The target is a Fido domain-containing protein from Verrucomicrobiota.

Target sequence: MNEPNWITKEECLAFHSMLIAHFGGSDGMRDEGKLDASLNRPKQQLYYEQATLLQLAATYASGIVKSHPFMDGNKRTGLMTCQLFLESNGYLFEASEEEAALQIIALADCRLSDEQLTQWLEANCSKK

Starting antibody Fv, with heavy (HC) and light (LC) chains each numbered sequentially: VH: QVQLVQSGAEVKKPGASVKVSCKASGYTKTIGPVSWVRQAPGQGIEWMGWIFPRMGMTNYAQKVQGRVTMTTDRSTSTAYMDLRSLRSDDTAVYYCARSDNNDGKIASLFIAMDVWGQGTTVTVSS VL: DVVMTQSPLSLPVTLGQPASISCRSSQSLLRSYGLTDHNWFQQRPGQSPRRLIYKASNKSSGVPDRFSGSGSGTDFTLKISRVEAEDVGFYYCMQGSVTSATFGGGTKVEIK

The predicted pose of the binder on its target:
Amino acid sequence: MNEPNWITKEECLAFHSMLIAHFGGSDGMRDEGKLDASLNRPKQQLYYEQATLLQLAATYASGIVKSHPFMDGNKRTGLMTCQLFLESNGYLFEASEEEAALQIIALADCRLSDEQLTQWLEANCSKK
Amino acid sequence: QVQLVQSGAEVKKPGASVKVSCKASGYTKTIGPVSWVRQAPGQGIEWMGWIFPRMGMTNYAQKVQGRVTMTTDRSTSTAYMDLRSLRSDDTAVYYCARSDNNDGKIASLFIAMDVWGQGTTVTVSS
Amino acid sequence: DVVMTQSPLSLPVTLGQPASISCRSSQSLLRSYGLTDHNWFQQRPGQSPRRLIYKASNKSSGVPDRFSGSGSGTDFTLKISRVEAEDVGFYYCMQGSVTSATFGGGTKVEIK
């Protein structure tokens, strides 16, 4: 079983800081425990459920987007974490930023499930 | 090992613009942030800003805000810094810097300055 | 924002002797989650800067063992245990976050 390159908490916090610096908003943490849980869920999925890298990426996005660990920027941070996890683990993310943003908005509004996000990632990412 | 090669020296008049390029070779597939700094003759190092290519995100130092535009071209692995409305106090050596992305891990993509370009001298004089 | 003050500005040294450079930040660099970091750079004559130390005390790859960094909060120190001729040049401290950076004014190291 190959160990993927996981997104660390330090990396996720760096993504969030960069997004806030560029787009604006509050850089504060709302709930650190929810961030910790969101970053651990993909590891539990791989270990207990034999999840695919695409499923793990979707879990990163869903965890951050739905649990709101940050004051602002949760959608963008969730999306960026998902994208960079895939790219650091041998995938190219090929959808436009607009298309990806629509998926994340639907995910946040509970109009898209984690499984549906995974299917969208399968259709819009290719192995490098 | 990642190497950064910058464009050649430029001589400009006040009010002109300059665009400095920074091409990465030996690059892995993941593109991280690129910082730009400058060093006036006999002076220290001044950070100008960074660009993160994934979303086109930028953050500029306040002193150059409004006069600088940083861009990337991922197809050629090249970053650009465009400084407009040049003044004599913009005379400096301009450097690009980034992490040495040897292992493809996200941690090595953060804003780090462990790989530097050779520098580009920009002279602004009448 | 953050001001990095180095001392001394000029440091004449004797080959084989120790040397020490100080850097003080105007604000504490202690932050949760490691988003702000202290670095040391060397710039030899005619060359680009080279990172020596990151996270206050970690040596970058290929940096000789004679270099060490220490400190936390507001006060940081770079030490050279035995100065060699190749150590001539300028040294800069830097406070770096993931979004911005601030350099100290530099210290010129030269052989007496």

All structures and effects on binding here come from computation, not experiment.

The first mutant changes HC Phe52 to Leu in CDR-H2, where the ring rests on target Met80 and Leu84. It is predicted to stick to the target worse than the starting design, which remains the baseline. Leucine touches target Met18 instead, probably because it is too small to cover the same hydrophobic patch.

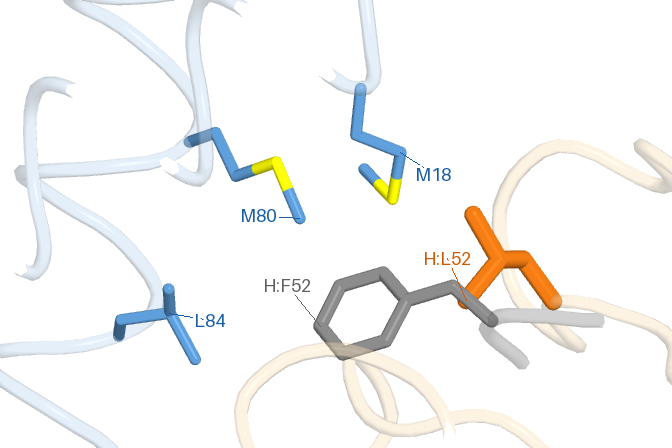
HC Phe52 to Leu, with the old side chain gray, the new one orange, and target Met18, Met80 and Leu84 blue. Only one of the repeated predictions is pictured each time, with dashes for its possible hydrogen bonds; the text follows the consensus of the predictions, so the two can differ.

Next is LC Val98 to Ile in CDR-L3, at a residue lying against target Ala14 and Met18. Predicted binding after this change is reduced. Isoleucine adds target Ser17, but HC Thr58 loses its backbone hydrogen bond to target His22, and HC Met57 leaves target Met80. The extra bulk may disturb how the antibody sits.

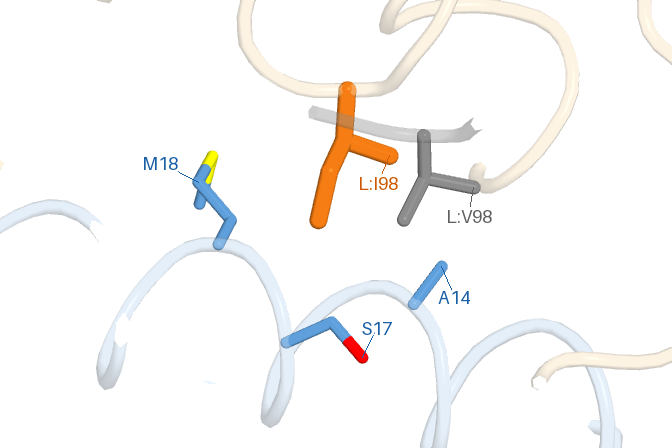
LC Val98 to Ile, beside target Ala14, Ser17 and Met18.

HC Met57 to Thr shortens a CDR-H2 side chain that spans target Met18, Leu19, His22, Phe23 and Met80. The change has essentially no effect on predicted binding and is not kept. Threonine retains only target His22 and Phe23. The pose shifts, and new CDR-H1 contacts, including HC Ile31 against target Leu84 and Glu87, may compensate.

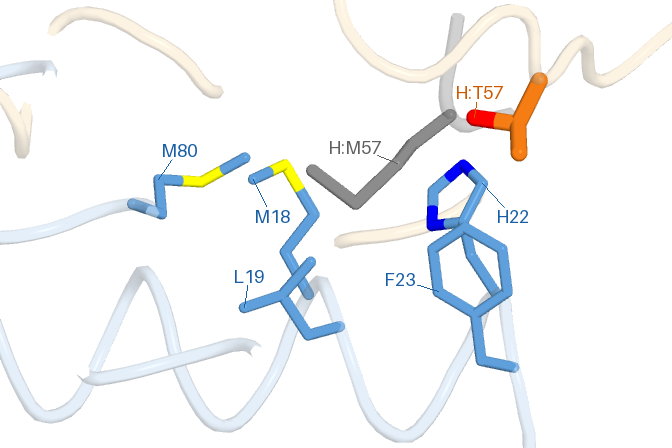
HC Met57 to Thr, with target Met18, Leu19, His22, Phe23 and Met80.

Another mutant pairs HC Phe52 to Tyr with HC Ile106 to Val. The phenylalanine contacts target Met80 and Leu84, while the isoleucine, in CDR-H3, meets target Glu11, Phe15, Leu84 and Ser88. This mutant is expected to bind less avidly than the baseline. Tyrosine trades target Leu84 for Met18, and valine trades target Ser88 for Ile7. A hydroxyl on a greasy patch or a smaller CDR-H3 side chain could each be responsible.

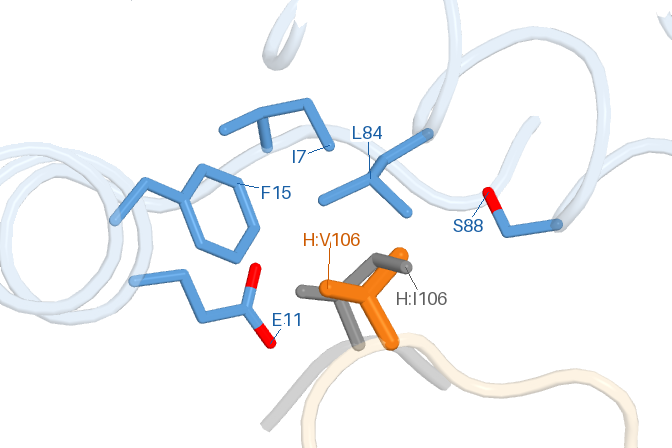
HC Ile106 to Val, among target Ile7, Glu11, Phe15, Leu84 and Ser88.

HC Phe52 to Ser replaces the same ring over target Met80 and Leu84, and comes with LC Gly34 to Leu, at a CDR-L1 residue that grazes target Glu10. Together they shift predicted binding very unfavorably. No reliable pose emerges, so there are no new contacts to read. Losing the ring is a plausible cause, though leucine could also strain the light chain loop.

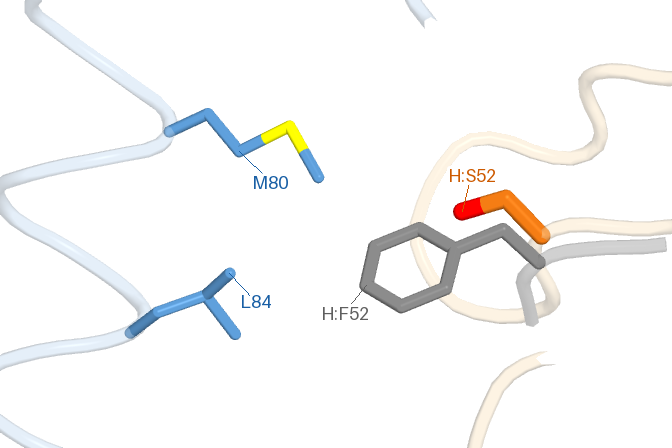
HC Phe52 to Ser, overlaid on the earlier design's pose with target Met80 and Leu84.

HC Gly104 to Pro alters a CDR-H3 residue that only brushes target Asn5 and Ser88. The mutant is predicted to stick about as well as the baseline, which stays. Proline still brushes target Ser88, so this peripheral spot seems to accept a stiffer backbone without benefiting.

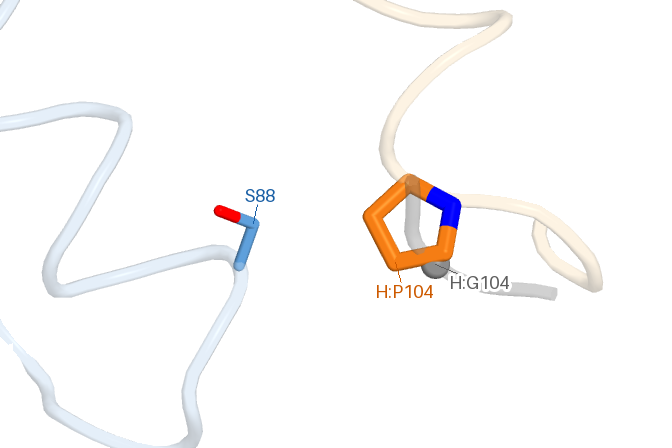
HC Gly104 to Pro, near target Ser88.

The next pair is HC Thr58 to Trp and LC Lys55 to Tyr. The threonine makes a backbone hydrogen bond with target His22, and the lysine, in CDR-L2, skims target Glu10. Computed binding after these changes is lower. Tryptophan hardly reaches target His22, and tyrosine finds no stable partner. The lost hydrogen bond is a reasonable suspect, although neither change is tested alone.

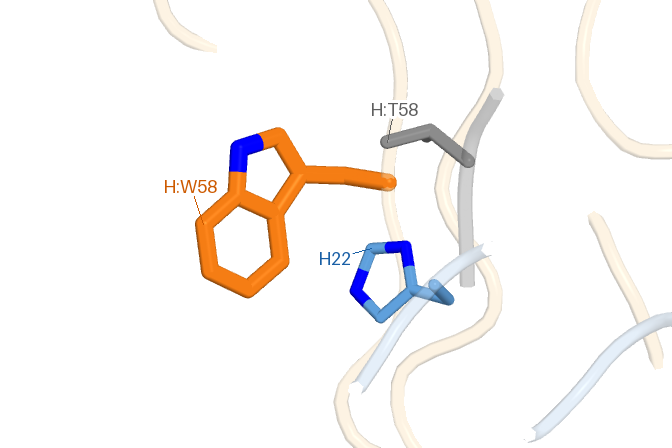
HC Thr58 to Trp, next to target His22.

LC Lys55 to Asn changes that same lysine at the edge of target Glu10. It makes no real difference to predicted binding and is dropped. Asparagine has no lasting target contact, suggesting that the lysine's charge contributes little.

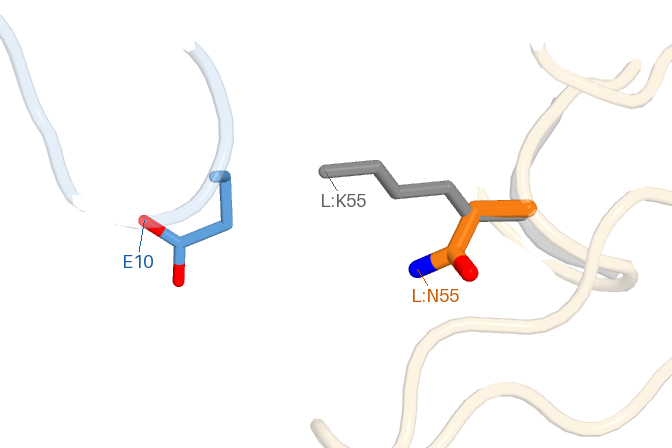
LC Lys55 to Asn, with target Glu10.

HC Arg54 to Lys is combined with LC Gly34 to Arg. The CDR-H2 arginine leans on target Gln83 and forms salt bridges with target Glu87 and Glu97, whereas the glycine just skirts target Glu10. The modelled mutant should bind about as avidly as the baseline, so neither change is kept. Lysine holds only the bridge to target Glu87, and LC Arg34 makes no consistent contact. A positive charge near that glutamate may be enough here.

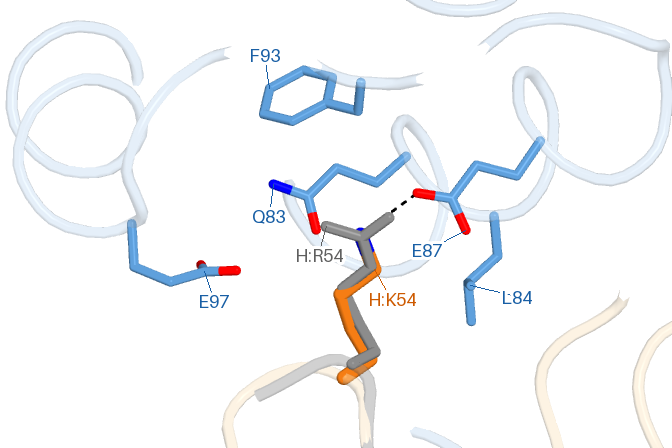
HC Arg54 to Lys, with target Gln83, Leu84, Glu87, Phe93 and Glu97.

HC Lys29 to Phe and HC Met55 to Phe come together. The CDR-H1 lysine lightly touches target Lys128, and the CDR-H2 methionine rests on target Leu79 and Met80. Placed in the baseline, they leave predicted binding about where it was, and the pair is not adopted. HC Phe29 has no steady partner, while HC Phe55 covers target Met80, Gln83 and Leu84. HC Ala107 loses its backbone hydrogen bond to target Glu11, so gains and losses may cancel.

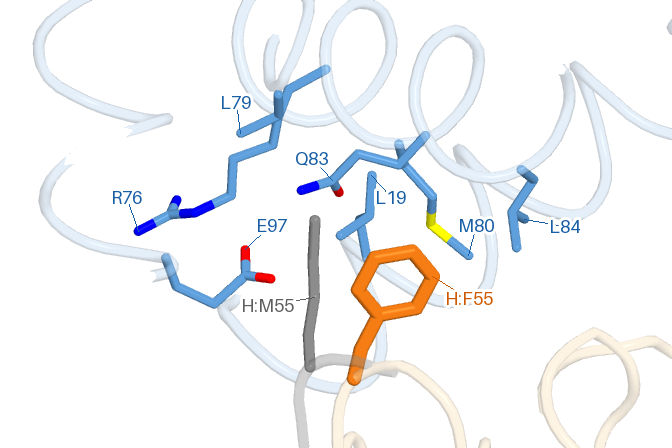
HC Met55 to Phe in the double mutant, with nearby target residues including Leu79, Met80, Gln83 and Leu84.

HC Met55 to Phe is then made alone, again replacing the side chain on target Leu79 and Met80. This mutant is predicted to stick better and becomes the baseline. The ring lies across target Met80 and Leu84, taking over the latter from HC Phe52. A flat, rigid side chain probably suits this hydrophobic helix face better than flexible methionine. The comparison also suggests that HC Lys29 to Phe was masking the gain.

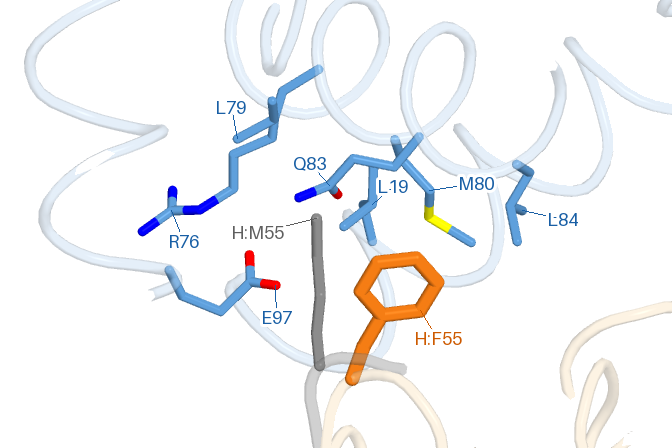
HC Met55 to Phe alone, with nearby target residues including Leu79, Met80, Gln83 and Leu84.

On this baseline, HC Leu109 to Val is paired with LC Tyr33 to Lys. The CDR-H3 leucine contacts target Phe15, while the CDR-L1 tyrosine sits against target Lys9 and Leu13 and hydrogen bonds to target Glu32. Predicted binding after the pair is reduced. The pose moves, valine meets target Ser88 instead, and lysine has no stable contact. Either loss could matter, since neither replacement reproduces the original hydrophobic fit.

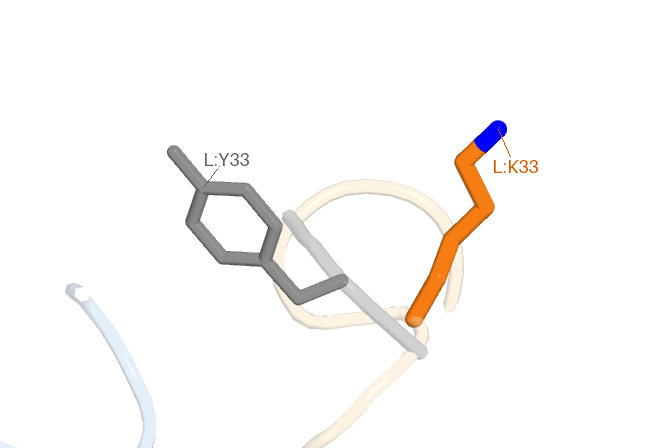
LC Tyr33 to Lys, with the old binder overlaid on the new pose and no target residue near enough to draw.

HC Asn59 to Ala trims a CDR-H2 residue resting on target Ala21, and comes with LC Gly34 to Arg, at the glycine that grazes target Glu10. The changes weaken predicted binding. Alanine scarcely reaches target Ala21, while arginine this time forms a salt bridge with target Asp27. An exposed bridge may be worth too little to offset lost packing, though the two effects cannot be separated.

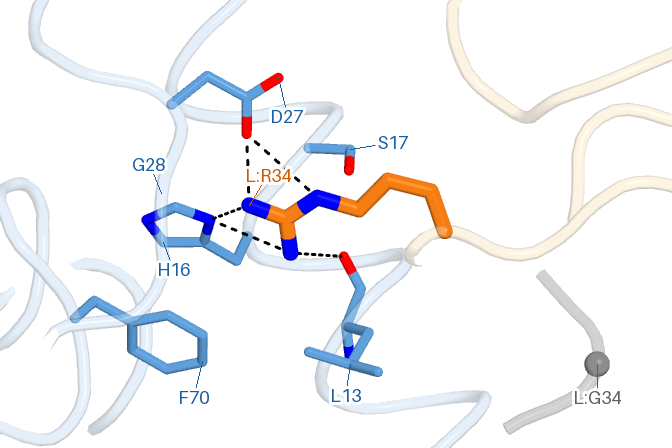
LC Gly34 to Arg, with the old binder overlaid on the new pose and nearby target residues including Leu13, His16 and Asp27.

HC Gly56 to Leu accompanies HC Phe110 to His. The CDR-H2 glycine brushes target His22, and the CDR-H3 phenylalanine lies against target Glu10 in this baseline. The mutant is expected to bind far less avidly. Neither new residue holds a target contact. Those small losses hardly explain so large a drop, and either change might disturb its loop's shape.

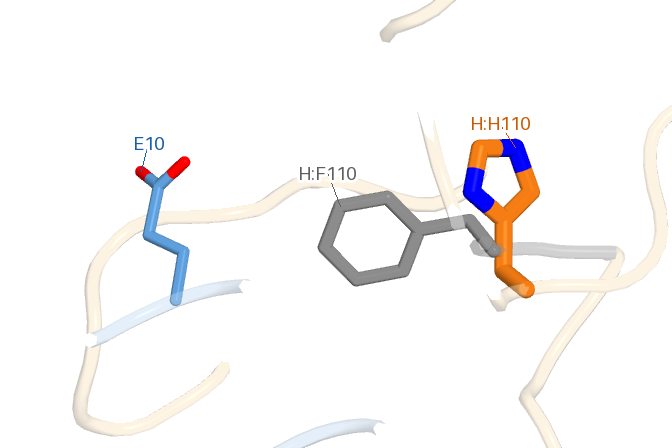
HC Phe110 to His, near target Glu10.

HC Lys105 to Pro changes a CDR-H3 residue in glancing contact with target Asn5 and Glu11. Placed in the baseline, it shifts predicted binding sharply downward. Proline meets target Glu11 and Ser88, but the pose moves. HC Arg54 loses its bridge to target Glu97, HC Phe55 leaves target Leu84, and HC Met57 leaves target Met80. Constraining the backbone here probably pulls the wider interface out of register.

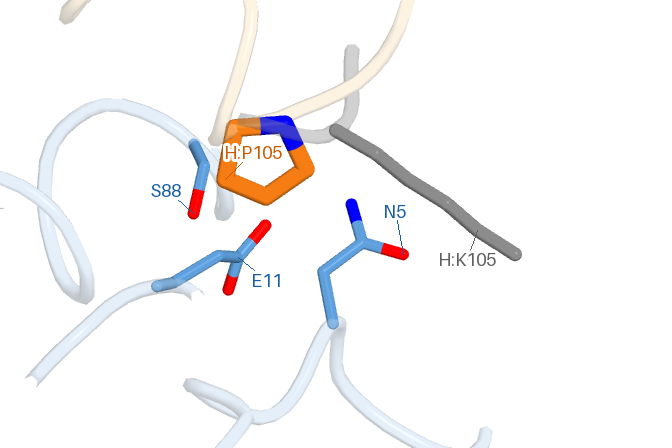
HC Lys105 to Pro, with target Asn5, Glu11 and Ser88.

HC Trp50 to Phe shrinks a CDR-H2 ring that presses on target Met18. The mutant is predicted to stick far worse than the baseline. Phenylalanine makes no steady contact, and LC Leu35 and LC Thr99 slip off target Leu13 and Ser17, respectively. The larger indole probably both reaches the methionine and supports the neighboring loops.

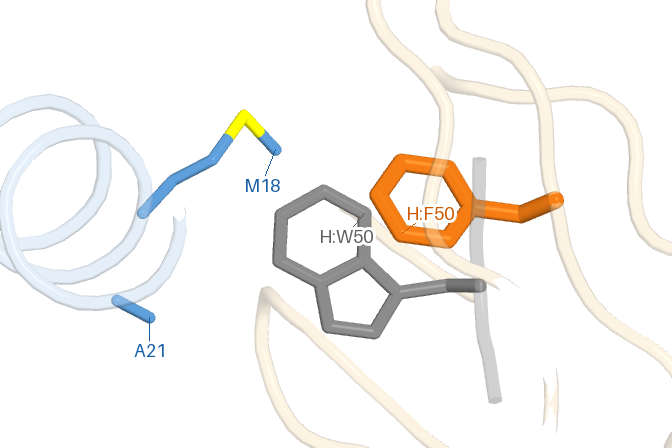
HC Trp50 to Phe, with target Met18 and Ala21.

HC Phe52 to Trp is paired with HC Ser99 to Ala. In this baseline the phenylalanine touches target Met18 and Met80, and the CDR-H3 serine has no stable target contact. Predicted binding after these changes is improved, and both enter the baseline. Tryptophan spans target Phe15, Met18, Met80 and Leu84, while alanine stays off the target. An indole bridging the two helices is the likelier explanation, but an indirect contribution from alanine cannot be excluded.

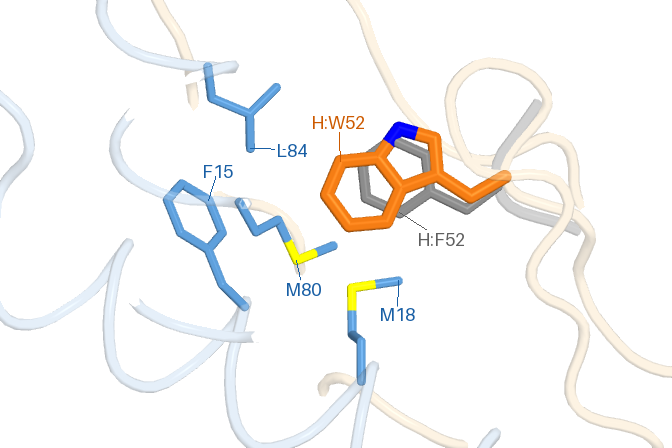
HC Phe52 to Trp, against target Phe15, Met18, Met80 and Leu84.

That mutant is the best overall, carrying HC Phe52 to Trp, HC Met55 to Phe and HC Ser99 to Ala. It has a confidently modelled interface and is predicted to bind far better than the starting design.

Final sequence: VH: QVQLVQSGAEVKKPGASVKVSCKASGYTKTIGPVSWVRQAPGQGIEWMGWIWPRFGMTNYAQKVQGRVTMTTDRSTSTAYMDLRSLRSDDTAVYYCARADNNDGKIASLFIAMDVWGQGTTVTVSS VL: DVVMTQSPLSLPVTLGQPASISCRSSQSLLRSYGLTDHNWFQQRPGQSPRRLIYKASNKSSGVPDRFSGSGSGTDFTLKISRVEAEDVGFYYCMQGSVTSATFGGGTKVEIK

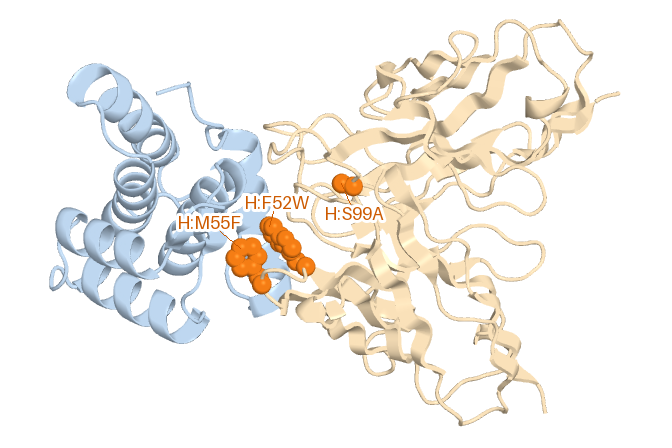
The final complex, with the target pale blue, the binder pale orange, and side chains that differ from the start as orange spheres.

For this target, the predictions favor large aromatic side chains over the hydrophobic patch formed by target Phe15, Met18, Met80 and Leu84. That means tryptophan at HC 50, phenylalanine at HC 55 and, with the caveat of its accompanying change, tryptophan at HC 52. HC Met57, HC Ile106 and HC Leu109 extend the hydrophobic cover, although threonine is tolerated at HC 57.

Around that core, the models favor keeping a positive charge at HC 54 near target Glu87 and the backbone hydrogen bond from HC Thr58 to target His22. They also favor leaving LC Tyr33 by target Lys9, Leu13 and Glu32, and a compact valine at LC 98. The changes they argue against are smaller side chains at HC 50 or 52, extra bulk at LC 98, proline at HC 105, and replacing HC Gly56 and HC Phe110 together. Changes at the fringe, such as HC 104 and LC 55, bring no predicted gain.